User: The target is a bacterial DUF1573 domain-containing protein.

Target sequence: MKKIFSVLFIAFSLVTFVSAQEVANGPAITLDKTIHDYGTITQGANGACEFIVTNSGTEPLIISRCKGSCGCTVPKCDKDPIMPGATSEISVKYDTKRIGPINKSVTITSNATNEPTKVIRIKGKVEAKDLGASSGVPVKQPSNGAPTNK

Starting minibinder: SERLRRRMERRMEEFFRENGDDANAREIAERFIDFLLQQVEEDPEDTEEDAMDLFFRYLAYMAIYFEYQYQNQ

Predicted complex (target, then binder):
Amino acid sequence: MKKIFSVLFIAFSLVTFVSAQEVANGPAITLDKTIHDYGTITQGANGACEFIVTNSGTEPLIISRCKGSCGCTVPKCDKDPIMPGATSEISVKYDTKRIGPINKSVTITSNATNEPTKVIRIKGKVEAKDLGASSGVPVKQPSNGAPTNK
Amino acid sequence: SERLRRRMERRMEEFFRENGDDANAREIAERFIDFLLQQVEEDPEDTEEDAMDLFFRYLAYMAIYFEYQYQNQ
């Protein structure tokens, strides 16, 4: 139909400006980042982060699966098609009740021709809410005094 | 897998009958069918019903997108 041709023309024209790498017909997955670094955060802090997916290809991109490397890392992917040039968000939630280093991955499976299996990562470190809790000495400081923003 | 392909192809034919036939769009849909069949064959976590659900979402989205483009042109 003419509507399909019009959509493909518009989307193709927009994508051609960003296709300096390998221009292939088909869906292509591009991410704003491949690693999210929480830095050092306290136990119970917000473990959510987002990755922005762009379909840098010429055909609809569909993410068929997102799978974390552990139950502590829970991805959420919208399985609706992403049209050429459009974006979608992959939300990742880490269980920040777990003290210690964060080094986890999420495997994204899609119909992309450039990277049909894409791995993204989260890293950082969770420290005990009270400094004494990790060292075995309780500390009565309910406030978050550690300046570990971002 | 051949039964799953025929099931997808029947739905694809219904879609293009309802929305108008287009050789480029049909070719793209056929490549997506190939992708879904490969996923079911290679990964035991990918079921045939999950593949059909993704294919229905793909076609439904394409129908909505075509209506949007028509209204804005």
């Amino acid at each position: 139909m003419k509507k399909i041709f019009s959509v493909l023309f518009i989307a193709f024209s927009l994508v051609t400006f960003v296709s300096a790498q390998e221009v292939a017909n088909g869906p292509a997955i591009t991410l704003d980042k491949t690693i999210h670094d929480y830095g050092t955060i306290t136990q119970g802090a917000n473990g959510a982060c987002e990755f922005i997916v762009t379909n840098s290809g010429t055909e609809p991109l569909i993410i068929s699966r997102c799978k974390g490397s552990c139950g502590c890392t829970v991805p959420k992917c919208d399985k609706d098609p992403i049209m050429p040039g459009a974006t979608s968000e992959i939300s990742v939630k880490y269980d920040t009740k777990r003290i210690g280093p964060i080094n986890k991955s999420v495997t994204i499976t899609s119909n992309a021709t450039n990277e049909p299996t894409k791995v993204i990562r989260i890293k950082g470190k969770v420290e005990a809410k009270d400094l004494g809790a990790s060292s075995g000495v309780p500390v009565k400081q309910p406030s978050n005094g550690a300046p570990t923003n971002k | 897998s051949e039964r799953l392909r025929r099931r997808m192809e029947r739905r694809m034919e219904e879609f293009f009958r309802e929305n108008g036939d287009d050789a480029n769009a049909r070719e793209i849909a056929e490549r997506f069918i190939d992708f879904l069949l490969q996923q079911v064959e290679e990964d035991p976590e990918d079921t045939e019903e999950d593949a059909m659900d993704l294919f229905f979402r793909y076609l439904a989205y394409m129908a909505i997108y075509f209506e949007y483009q028509y209204q804005n042109q």

Reply: All structures and binding outcomes here are computed, not measured.

User: True or false: with the starting binder as the template, D22E, L54K and E67L change binding very little.

Reply: False; predicted binding deteriorates. Binder L54, on helix 3, rests against target S64 and K79, while D22 and E67 contribute little contact. A lysine might repel target K79, but this design has no reliable pose, and the edits aren't separated.

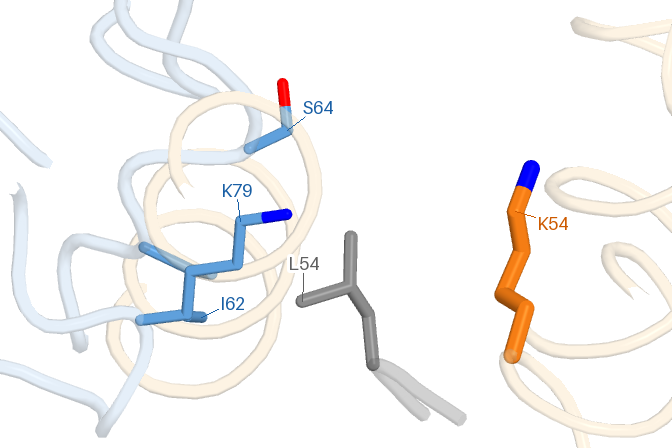
L54K overlaid on the template's pose, with the old side chain gray, the new one orange and target I62, S64 and K79 blue. The close-ups each come from a single predicted structure, whose polar contacts are dashed; some don't hold up in repeat predictions, and the text doesn't count them.

User: Do R31H, Y61W and Y65V improve binding, or are they a liability?

Reply: They're a predicted liability. In the template, R31 on helix 2 forms a salt bridge with target E59, and both edited helix 3 tyrosines touch target M83. Mostly uncharged histidine and resized side chains could disturb these contacts, though the new arrangement is uncertain.

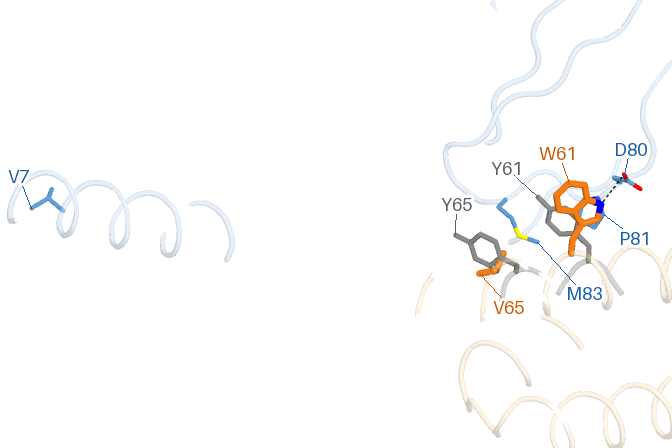
Y61W and Y65V with target D80, P81 and M83.

User: Would the binder bind better or worse after R31K and Q73E?

Reply: Neither; it's expected to be similar. Lysine keeps the positive charge and the bridge to target E59, while the binder's terminal E73 grazes target I4. The pose shifts and binder Y61 gains a hydrogen bond to target D80, without evident benefit.

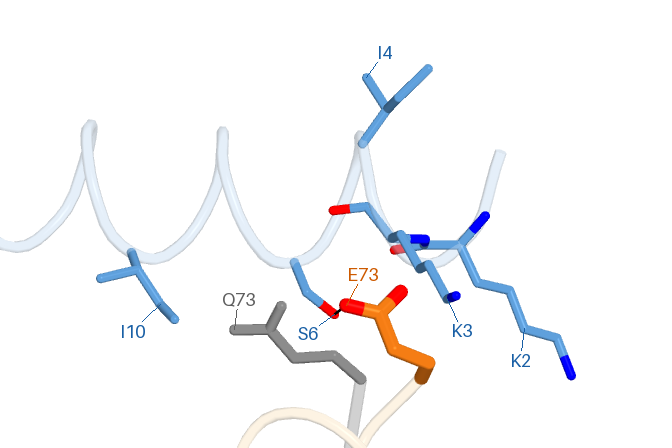
Q73E with target K2, K3 and I4.

User: True or false: F16L, F66Y and Q73L make little difference.

Reply: True, as modelled. None of these binder positions steadily touches the target in the template, which may explain the tolerance, though this design's placement is unsure.

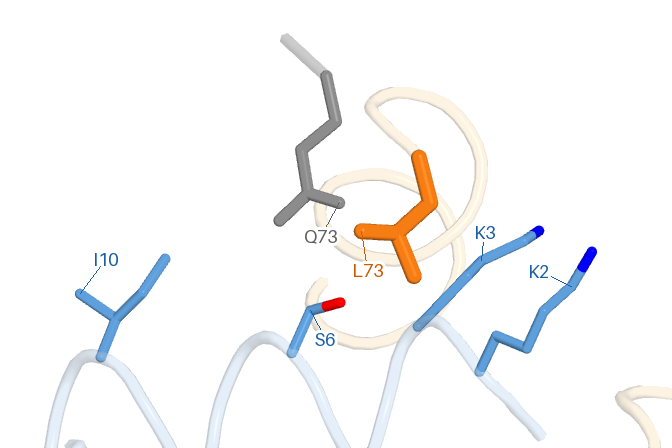
Q73L overlaid on the template's pose, with target K2, K3 and S6.

User: Do F35D, Q39N and Y65R help or hurt?

Reply: They hurt predicted binding. Binder F35 lies against target S64, S110 and N111, binder Y65 meets target M83, and binder Q39 makes only light contact. Trading two aromatic rings for charges plausibly costs packing, but no dependable pose confirms it.

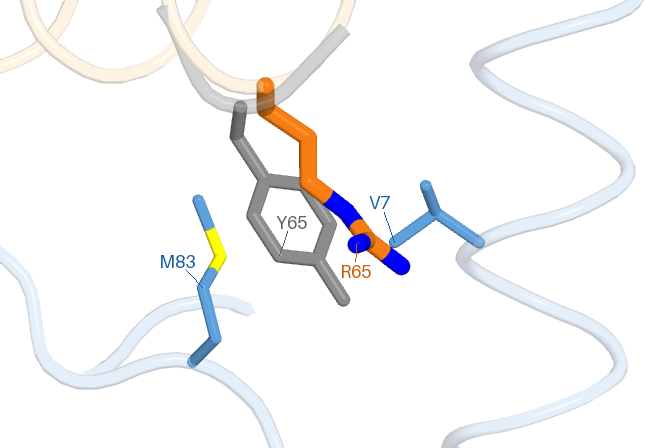
Y65R overlaid on the template's pose, with target V7 and M83.

User: Is binding better or worse after E45R and Q73R?

Reply: Neither, by prediction. Binder Q73 has no stable contact, but loop residue E45 bridges to target R65 and K67, so reversing its charge looks costly. The new pose is unresolved, and the contacts don't explain the tolerance.

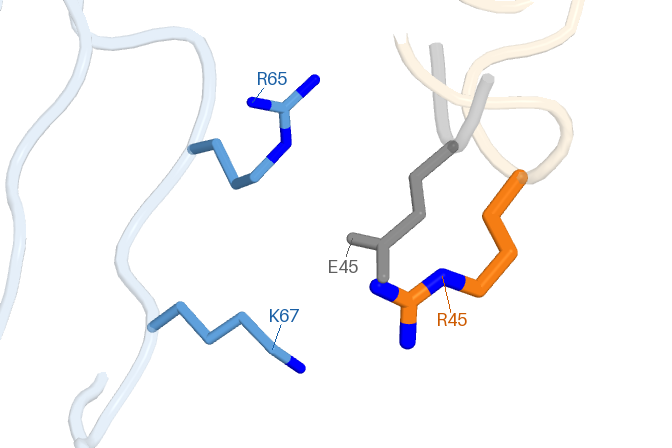
E45R with target R65 and K67.

User: True or false: D22S changes binding very little.

Reply: True, in the predictions. Binder D22 only brushes target I4, so there seems little to lose when the pose shifts and serine makes no lasting contact.

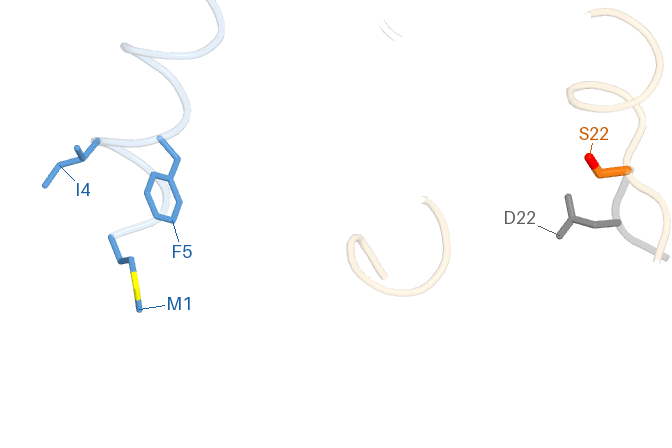
D22S with target M1, I4 and F5.

User: Is I28V an improvement or a liability?

Reply: Neither; it's computed to be neutral. Binder I28, on helix 2, leans on target E59. Valine is also branched and nonpolar and may serve similarly, although its placement is uncertain.

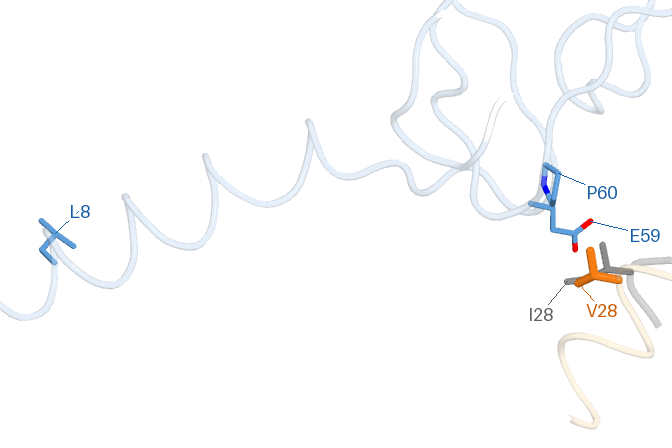
I28V with target L8, E59 and P60.

User: Would the binder bind better or worse after M62W?

Reply: Neither; it's expected to stay similar. Binder M62, on helix 3, skims target P60, and tryptophan settles against that proline in a shifted pose. Fuller contact there apparently adds little.

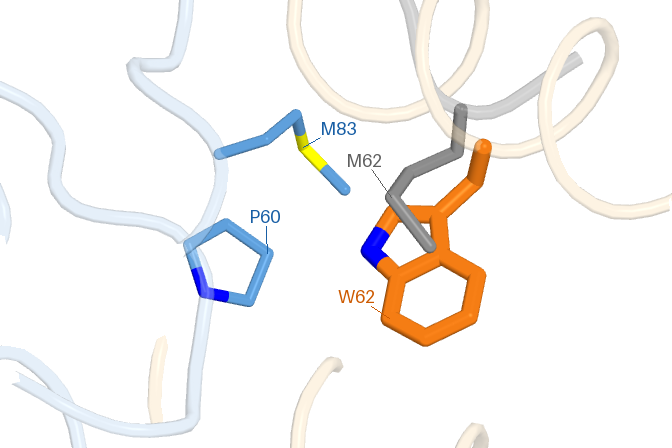
M62W with target P60 and M83.

User: True or false: A25M leaves binding much the same.

Reply: True, as predicted. Neither side chain at this helix 2 position holds a target contact. The pose shifts and binder Y61 hydrogen-bonds to target D80, again without a gain.

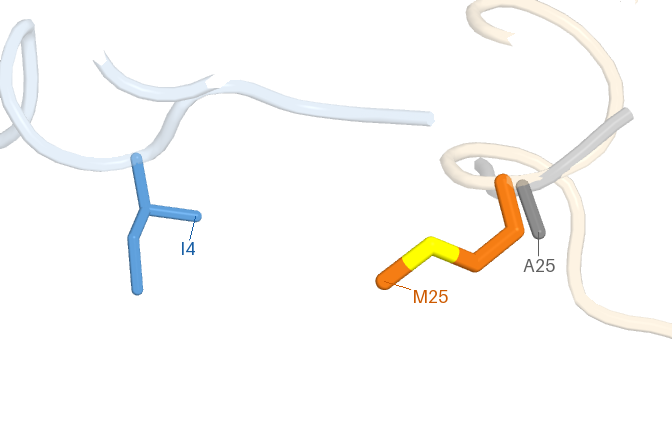
A25M with target I4.

User: Do D22N and E67W improve binding or impair it?

Reply: Neither; the modelled effect is neutral. Both binder positions are at most marginal to the template's interface, which may be why, though the new contacts can't be assigned.

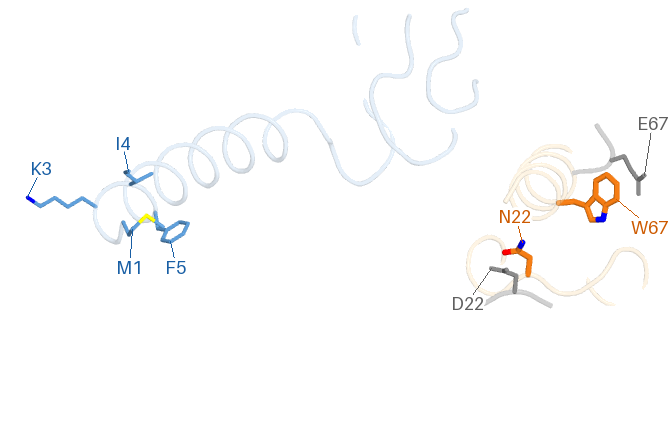
D22N and E67W with target M1, K3, I4 and F5.

User: Would it bind better or worse with D22I, A25E and L54Y?

Reply: Worse, the predictions suggest. A bulky tyrosine may not fit where binder L54 meets target S64 and K79. Binder positions 22 and 25 tolerate other edits, so suspicion falls on L54Y, but it isn't isolated and the pose is unreliable.

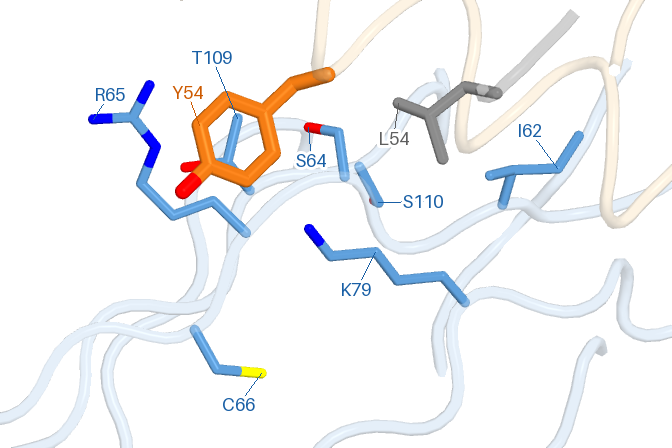
L54Y overlaid on the template's pose, with target I62, S64 and K79.

User: True or false: D46I, Y58F and Y68Q change binding very little.

Reply: False; predicted binding improves, and this design becomes the template. In the binder's loop, D46I trades a salt bridge with target R65 for light contact with S64 and R65. On helix 3, F58 keeps target P60 but loses I62, and position 68 still has no steady contact. As the pose shifts, binder R57 gains packing against target K79, and binder F32 leaves target N111. These contacts don't clearly explain the gain, and no single edit can take credit.

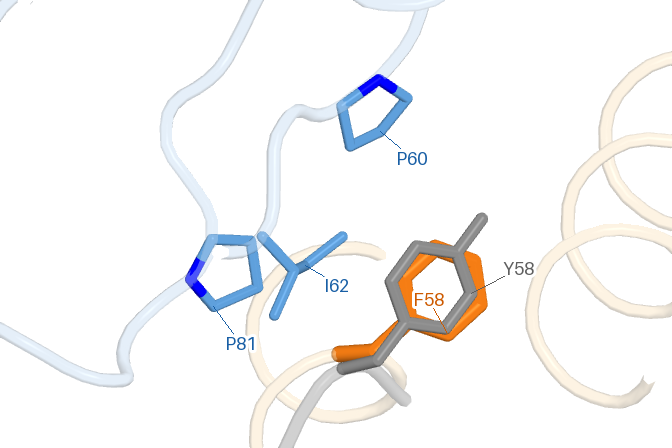
Y58F with target P60, I62 and P81.

User: Do Q39D and I46F improve on this template, or are they a liability?

Reply: They're a large predicted liability. The template's Q39, on helix 2, hydrogen-bonds to target S64, and its I46 sits lightly beside target S64 and R65. Shorter, charged aspartate might miss that bond, or phenylalanine might crowd the site; no trustworthy pose settles it.

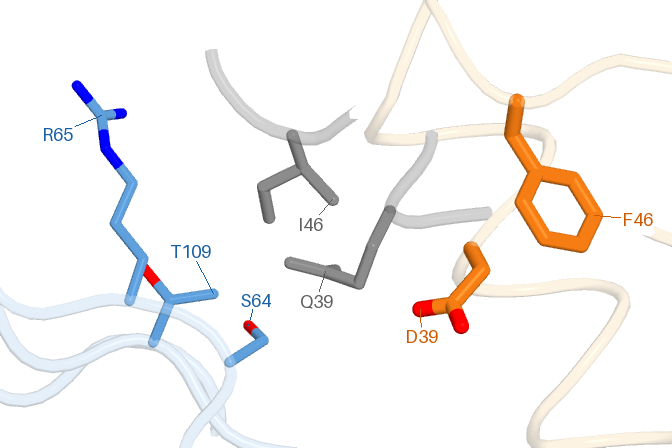
I46F and Q39D overlaid on the template's pose, with target S64, R65 and T109.

User: Better or worse after R31E and L54R?

Reply: Far worse, as computed. Glutamate replaces the binder's positive partner for target E59, and arginine replaces the leucine beside target K79. Either could bring like charges together, although the resulting pose is unclear.

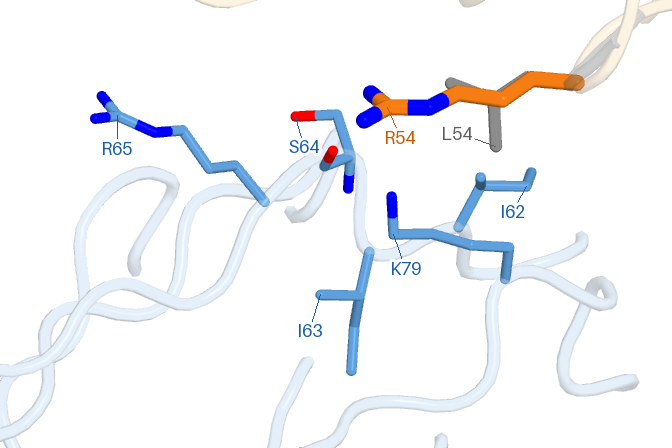
L54R overlaid on the template's pose, with target S64, R65 and K79.

User: True or false: F66M has little effect on binding.

Reply: False; modelled binding improves, and F66M joins the template. Neither residue at this helix 3 position steadily touches the target, so the effect is probably indirect. The pose shifts: binder F32 regains target N111, binder F58 moves from target P60 to I62, and binder Y65 hydrogen-bonds to the backbone of target T58.

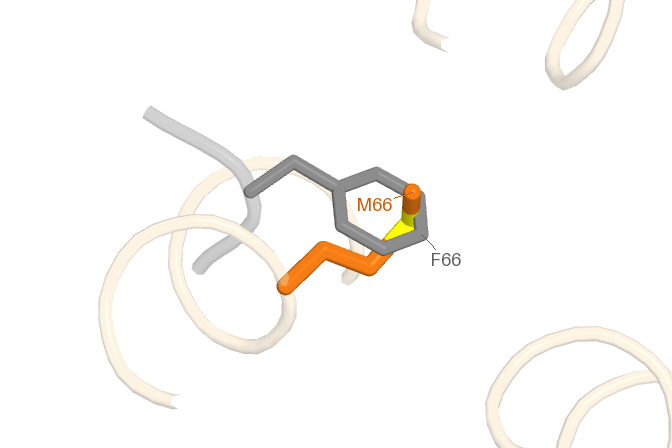
F66M, with the old binder overlaid on the new pose and no target residue near enough to draw.

User: Does R57Y help binding or harm it?

Reply: It greatly harms predicted binding. Binder R57, on helix 3, lies along target K79 and forms a salt bridge with target D80. Tyrosine cannot supply that charge, a likely cause, though this design can't be placed reliably.

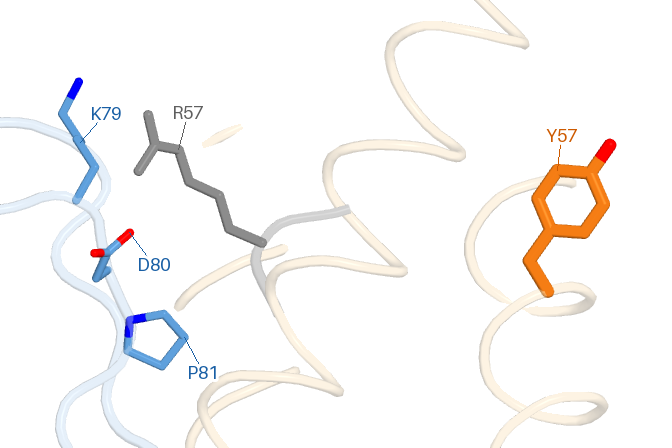
R57Y overlaid on the template's pose, with target K79, D80 and P81.

User: Would the binder do better or worse after F32A and Y65F?

Reply: Far better, by prediction, and both edits enter the template. On helix 2, F32A gives up packing against target I62 and N111, leaving a faint touch on I62. Binder F65 loses the hydrogen bond to target T58 but keeps P60, M83 and P84 and adds E59. Binder F35 now reaches target I62, and binder F58 regains target P60. Alanine may leave room for those rings, and phenylalanine may suit the largely nonpolar patch, but neither edit is tested alone.

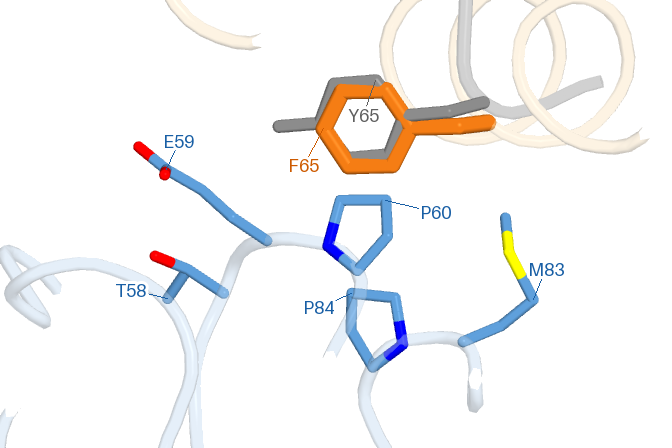
Y65F with target T58, E59, P60, M83 and P84.

User: True or false: F58Y changes binding very little.

Reply: True, in the predictions, so the template keeps F58. Tyrosine retains target P60 and I62 and adds P81. The hydroxyl seems unimportant here, hinting that the earlier gain alongside D46I and Y68Q may owe little to Y58F.

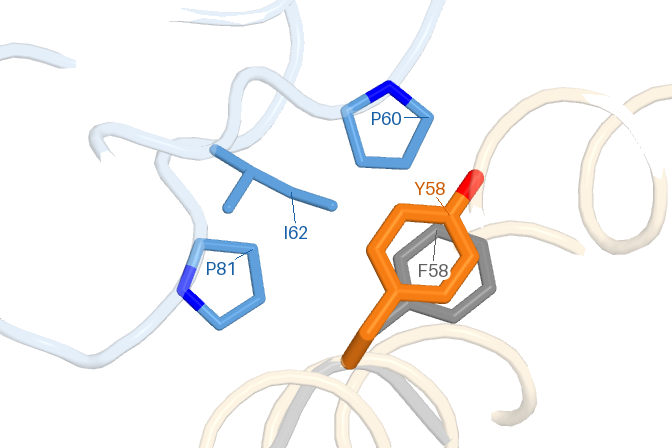
F58Y with target P60, I62 and P81.

User: Which design is best overall?

Reply: The one carrying F32A, D46I, Y58F, Y65F, F66M and Y68Q. It is predicted to bind far better than the start, with a confidently modelled interface.

Its sequence: SERLRRRMERRMEEFFRENGDDANAREIAERAIDFLLQQVEEDPEITEEDAMDLFFRFLAYMAIFMEQQYQNQ

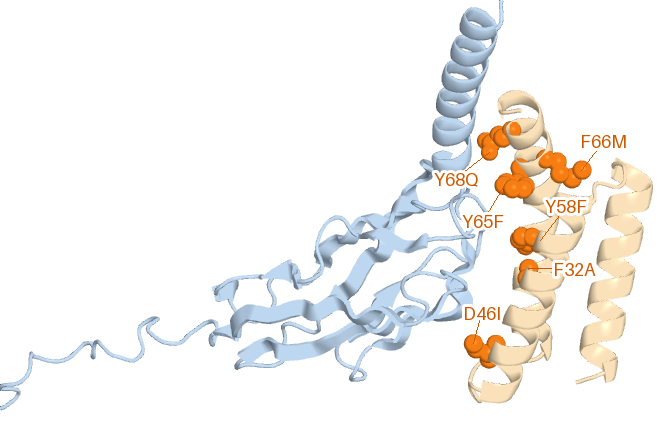
The final complex, with the target pale blue, the binder pale orange and side chains that differ from the start as orange spheres.

User: What does this target want from a binder?

Reply: The predictions favor aromatic rings over its proline, isoleucine and methionine surfaces: binder F35 on target I62, phenylalanine or tyrosine at binder position 58 on target P60 and I62, and binder Y61 and F65 around target M83. A small residue at binder position 32 is favored together with F65, as is M66 away from the contacts.

They also favor positive partners for the target's acids: binder R57 for target D80, the best-isolated case, and arginine or lysine at binder position 31 for target E59. Around target S64, they favor the binder's hydrogen-bonding Q39 and nonpolar L54. The binder's D43 and E45 pair with target R65, although E45 appears replaceable.

The clearest edit to avoid is R57Y. On the evidence of combined edits only, the predictions also disfavor an acid at binder position 31, 35 or 39, a positive or bulky residue at 54, and losing the ring at 65.